Student: The target is ATP:cob(I)alamin adenosyltransferase, an enzyme that makes coenzyme B12. The site combines helices and loops, with exposed backbone, hydrophobic side chains and several charges.

The target sequence is: MLTIKRLDINDARALIAGARVRADEIGVPMCIAITDEGGNLIAFERMDGGKVTSSTIAIDKSFTASAAKKATHEYGASSQPGAPAYGISAAIGGRLMVVGGGLPVIVDGEVVGGIGVSSGTPGQDQDVAQAGIDAFLKQVS

The starting minibinder is: SALAELRAEYAYIMALFRRLVERSNGEGLEQLFPNFEYNMVVALEEYRDYLTEEEYREARAELERQVAEFRALVRARIARAAQ

This is the structural model for those sequences.
Amino acid sequence: MLTIKRLDINDARALIAGARVRADEIGVPMCIAITDEGGNLIAFERMDGGKVTSSTIAIDKSFTASAAKKATHEYGASSQPGAPAYGISAAIGGRLMVVGGGLPVIVDGEVVGGIGVSSGTPGQDQDVAQAGIDAFLKQVS
Amino acid sequence: SALAELRAEYAYIMALFRRLVERSNGEGLEQLFPNFEYNMVVALEEYRDYLTEEEYREARAELERQVAEFRALVRARIARAAQ
Repeated sequence: MLTIKRLDINDARALIAGARVRADEIGVPMCIAITDEGGNLIAFERMDGGKVTSSTIAIDKSFTASAAKKATHEYGASSQPGAPAYGISAAIGGRLMVVGGGLPVIVDGEVVGGIGVSSGTPGQDQDVAQAGIDAFLKQVS
Repeated sequence: SALAELRAEYAYIMALFRRLVERSNGEGLEQLFPNFEYNMVVALEEYRDYLTEEEYREARAELERQVAEFRALVRARIARAAQ
């Protein structure tokens, strides 16, 4: 039997709020998705001006980061033979997102969910996602 | 440049998916076709607003060439697994 930590809706809102602040600062409206520890969607926000096509992309980045417990841009290193995530892309049925902007949400060394951001370049998306995490962690510390 | 960053992103995606094909036993490899293409299209779309029309045409043509290359890679791996 396992005991797990799980993000609640207020945690998801805090993550989104932090990401929105950074998106506003850089002037790039985003799609932002929060998933639980199993990769299931908790909350989603498309900022006004965010690309409609980025809605699914943000959700997939969030799902990938949570389910694989890795940032979406780090898969190259983790897919090598002997790496923990070796083979994971084939196992998740084509939902693997390797473009940057998905980050695991980690509390006390445990992945409790994921955040996914899209509508900017991969670097902008990752910057915004990290800001969401930083703001959330500051509130729970 | 945005075009140079996008080409680096294409190369990163291709390298990762080549390793997935290489390490596979050959089963279900066709499932990778839509996932590879999806990631390539996502990369292109995320840079779209930073590309001129000419740069976009070049990036789209490169994407199509790499999709064709990846399909050939998968078919070759499947053929080897059948031996």

Tutor: Every structure and binding effect we discuss is computed, not measured in a laboratory. Each round is compared with the parent, the best design so far.

Student: Binder E9 only grazes the target, while E46 forms a salt bridge with target K61, hydrogen-bonds to S118 and sits near D125. What verdict would you give E9V with E46Q?

Tutor: Neutral; predicted binding is about flat, so the parent stays. V9 makes no lasting contact. Q46 hydrogen-bonds to target K61, D125 and the G120 backbone, and touches P122. Relief from D125's like charge may offset the lost salt bridge.

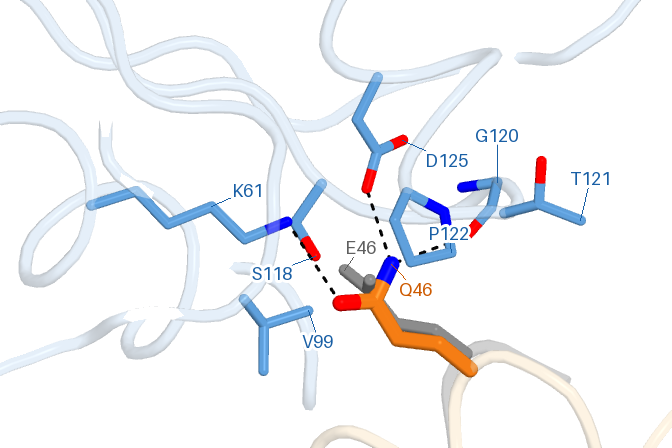
E46Q near target K61, G120 and D125, with the old side chain gray, the new one orange and target residues blue. Each close-up shows one of several predicted models, with close polar atoms joined by dashes; the discussion ignores those that don't recur across predictions.

Student: Binder Y12, in the first helix, lies against target V98 and hydrogen-bonds to its backbone. P34, in the second, has no stable contact. How should Y12N with P34M rank?

Tutor: Above the parent in predicted binding, so both mutations carry forward. N12 only brushes target G76, and M34 finds no steady partner. The contacts don't explain the gain, and neither mutation can be credited alone.

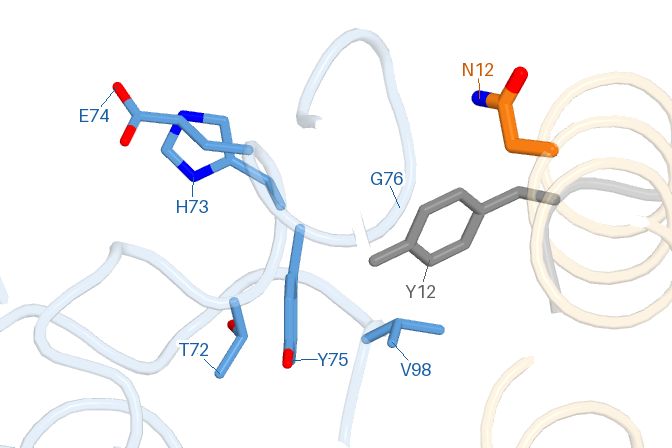
Y12N near target Y75, G76 and V98.

Student: Binder V42 nestles against target I57, M97 and V99, and E46 pairs with target K61. Do V42R and E46R improve recognition?

Tutor: No, predicted recognition worsens greatly, and no reliable bound arrangement emerges. Arginine probably suits neither the hydrophobic patch nor the neighbourhood of positively charged K61.

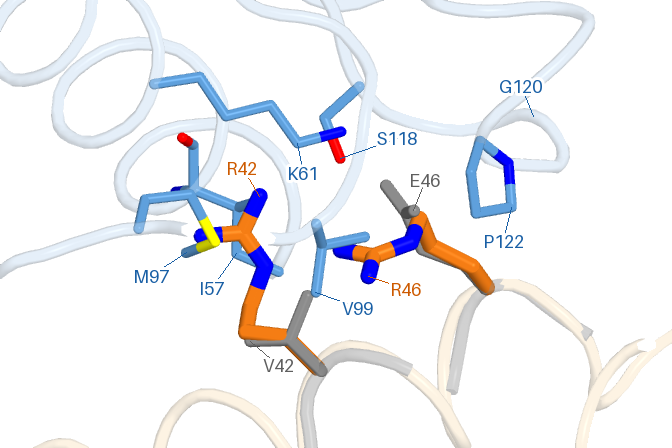
V42R and E46R laid onto the parent's pose, near target I57, K61, M97 and V99.

Student: Binder E45 hydrogen-bonds through its backbone to target K51, beside E46's salt bridge. Is E45A with E46H harmful or helpful to the complex?

Tutor: Harmful, the predictions say. A45 hardly reaches K51, while H46 touches target I57, V99 and P122 and hydrogen-bonds to K61, S118 and D125. Those contacts don't explain the decline, though removing two acids near target lysines might.

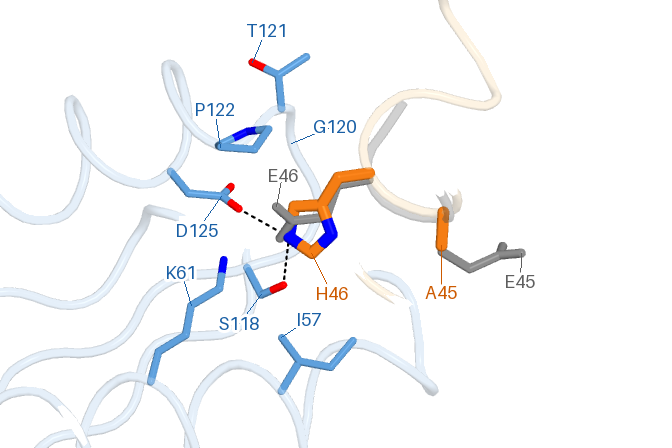
E45A and E46H, with target I57, K61, S118 and D125.

Student: Binder F17 rests on target L96, and E46 still pairs with target K61. Tell me whether F17M with E46R affects binding.

Tutor: It seems to: predicted binding weakens sharply, and the binder cannot be placed with confidence. Both E46R variants behave this way, which casts suspicion on that arginine without isolating it.

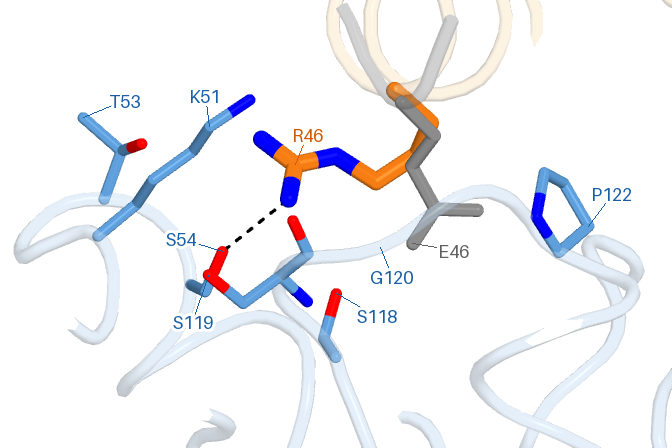
E46R with target K51, S118 and P122.

Student: Binder Y50 lies on target T121 and hydrogen-bonds to Q124. What is your verdict on Y50K with F17H, which replaces the ring against target L96?

Tutor: Unfavourable; predicted binding goes down. H17 loses L96, and K50 keeps T121 but not the Q124 bond. Either lost contact could be responsible.

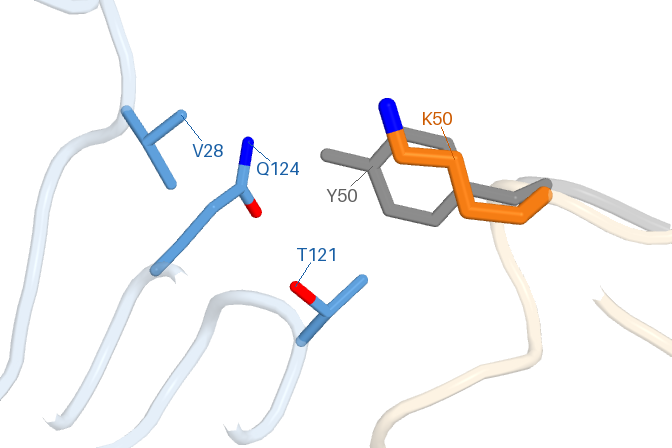
Y50K near target T121 and Q124.

Student: Binder N39 hydrogen-bonds to the backbone of target L96 and V98 and touches M97 and V98. Binder L29 has no steady contact. Where does L29F with N39I rank?

Tutor: Below the parent, as computed. F29 gains no partner, and I39 keeps the packing without the hydrogen bonds. Isoleucine has no side-chain amide, so it probably leaves that backbone unsatisfied.

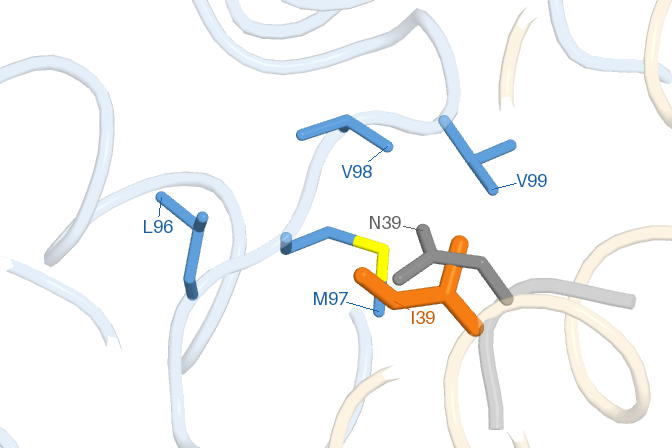
N39I beside target L96, M97 and V98.

Student: Binder L20 skims target L96, whose backbone N39 holds. Do L20V and N39F confer better recognition?

Tutor: No, modelled recognition is far worse, with no trustworthy placement. Phenylalanine also lacks the amide, and its bulk may crowd the loop, though L20V could contribute.

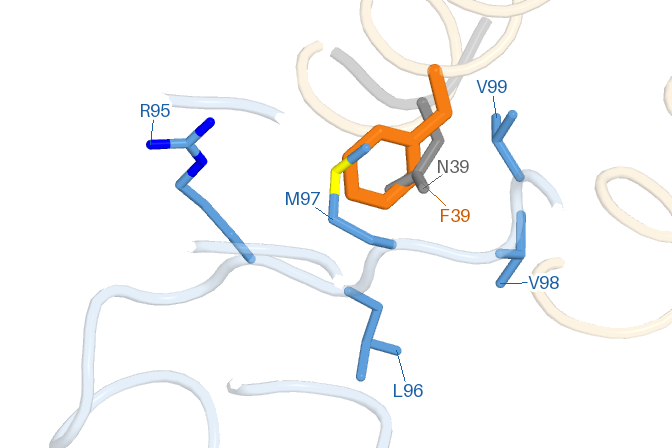
N39F beside target L96, M97 and V98.

Student: Binder R23 lightly touches target P81 and G82, while S24, in the binder's loop, has no lasting contact. Is R23A with S24L harmful or helpful?

Tutor: Helpful in the predictions, and both mutations join the parent. A23 and L24 settle against target I88. Binder L20 now meets target P84, and binder L16 and R19 engage target G76. Trading polar side chains for nonpolar ones plausibly extends the hydrophobic interface, but their separate shares are unknown.

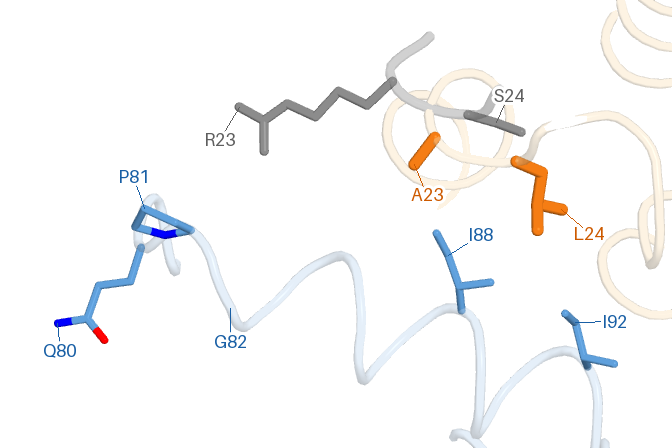
R23A and S24L near target P81, G82 and I88.

Student: Binder R19 hydrogen-bonds to the backbone of target G76. Binder N35 does likewise with target G94 and L96, and also touches A91. Does R19E with N35I affect binding?

Tutor: It appears to: computed binding weakens greatly. E19 loses contact, and I35 meets target I92 and L96 without hydrogen bonds. The I88 packing also disappears. Losing backbone anchors on both helices may explain the size of the drop.

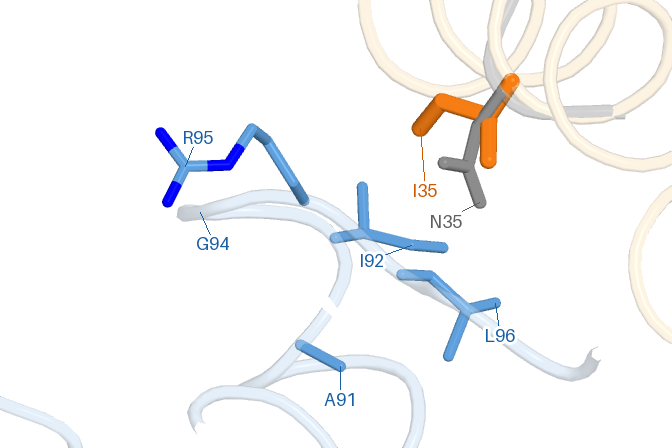
N35I near target I92, G94 and L96.

Student: What verdict would you give N35I with L24R, changing that same asparagine and the leucine against target I88?

Tutor: Unfavourable; expected binding falls. R24 only grazes target A90, and binder A23 leaves I88 too. I35 touches target G94 and L96 but cannot bond as the amide does. Both losses probably matter.

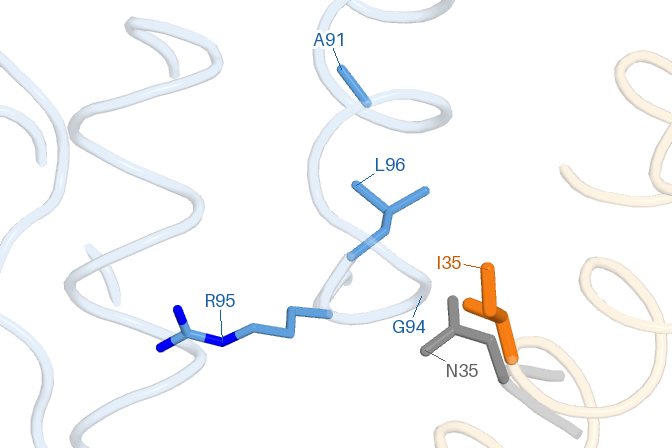
N35I near target A91, G94 and L96.

Student: Binder V42 sits on target I57, M97 and V99, and binder Y50 on target T121 and Q124. How should V42L with Y50S rank?

Tutor: Far below the parent in predicted binding. L42 keeps the same partners, S50 scarcely reaches T121, and contacts with target P84 and I88 vanish. Serine may be too short, or the larger leucine may shift the binder.

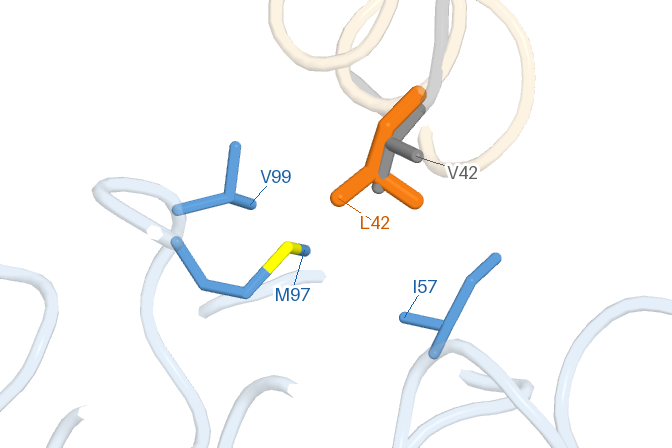
V42L against target I57, M97 and V99.

Student: Binder L24 covers target I88, and N35 bonds to target G94 and L96. Does L24S with N35I improve recognition?

Tutor: No, predicted recognition worsens. S24 just brushes target Y86, I35 retains only G94, and the I88 packing is gone. Every N35I variant falls behind, suggesting that the amide matters, although each carries a second mutation.

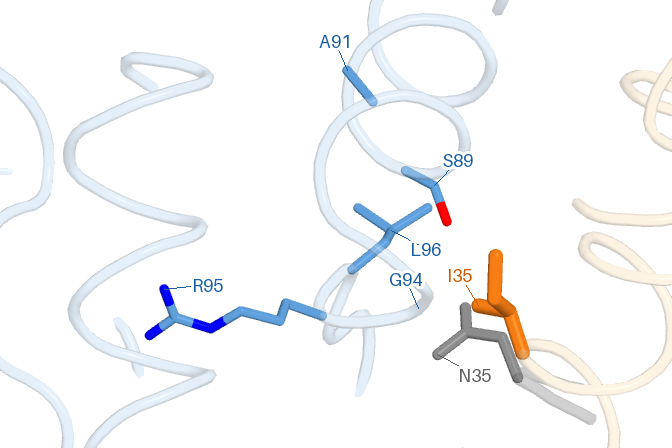
N35I near target S89, G94 and L96.

Student: Binder L16 contacts target Y75, G76 and V98, and binder Q31 leans on target I92. Is L16Q with Q31W harmful or helpful?

Tutor: Very harmful, as modelled. Q16 hydrogen-bonds to the backbone of target H73 and G76, while W31 touches target S89 and L96 and bonds to the G94 backbone. However, contacts with target Y75, P84 and I88 are lost. The new hydrogen bonds apparently cannot repay that hydrophobic packing.

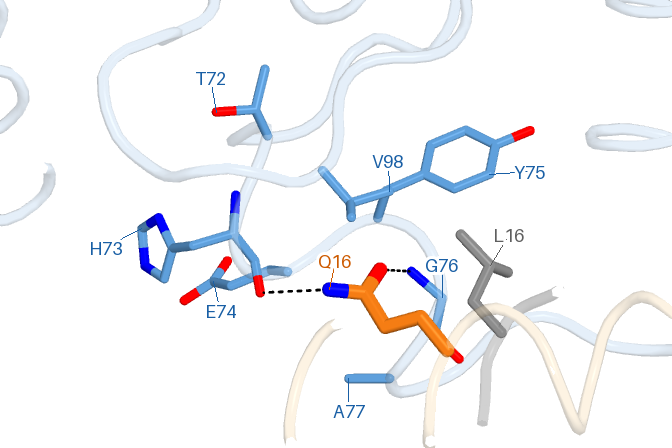
L16Q near target H73, Y75, G76 and V98.

Student: Binder N35 holds the target's loop backbone, and E46 engages target K61, S118 and P122. Tell me whether N35L with E46A affects binding.

Tutor: It seems to: predicted binding is much weaker. L35 rests against target A91 and G94, and A46 only skims target G120, T121 and P122. Neither side chain can hydrogen-bond, so the likely cost is two polar anchors at once.

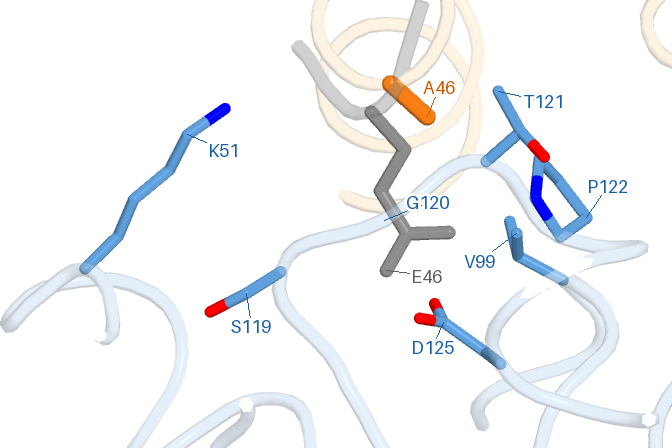
E46A near target G120, T121 and P122.

Student: Binder E9 grazes target V98, V99 and G100, while Y50 meets target T121 and Q124. What is your verdict on E9K with Y50L?

Tutor: Strongly unfavourable; computed binding drops steeply. K9 has no stable contact, and L50 keeps T121 without the Q124 bond. Contacts with target G76 and P84 also go. Each Y50 replacement loses that bond and fares worse, hinting that tyrosine's reach and hydroxyl matter, though none is tested alone.

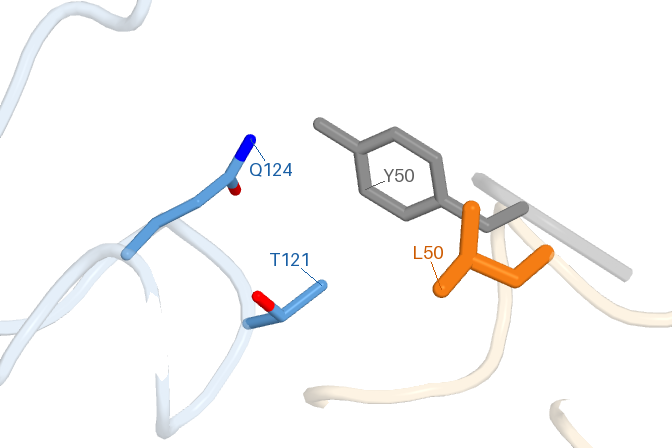
Y50L beside target T121 and Q124.

Student: Which design is best overall?

Tutor: The one carrying Y12N, R23A, S24L and P34M. It is predicted to bind far better than the start, with a confidently modelled interface.

Its sequence is: SALAELRAEYANIMALFRRLVEALNGEGLEQLFMNFEYNMVVALEEYRDYLTEEEYREARAELERQVAEFRALVRARIARAAQ

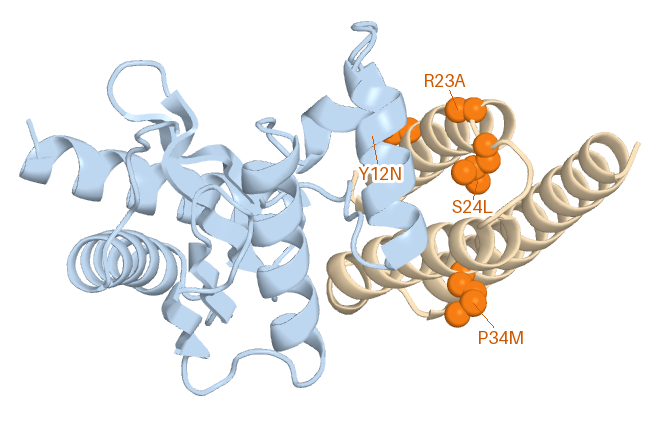
The whole final complex, with the target pale blue, the binder pale orange and side chains that differ from the start as orange spheres.

Student: What does this target want from a binder?

Tutor: The predictions favour small amides at binder N35 and N39, hydrogen-bonding to the backbone of target G94, L96 and V98. Around them, they favour nonpolar side chains: L16 against target Y75 and V98, V42 against target I57, M97 and V99, and A23 with L24 against target I88.

Polar contacts complete the modelled interface: binder R19 with target G76, Y38 with target D60, D49 with target K51, and Y50 with target Q124. Binder position 46 suits glutamate, or apparently glutamine, beside target K61.

The mutations come in pairs, so single-position advice is an inference. Still, the predictions argue against arginine at 42 or 46, hydrophobic replacements for N35 or N39, polar residues at 16 or 24, and giving up the tyrosine at 50.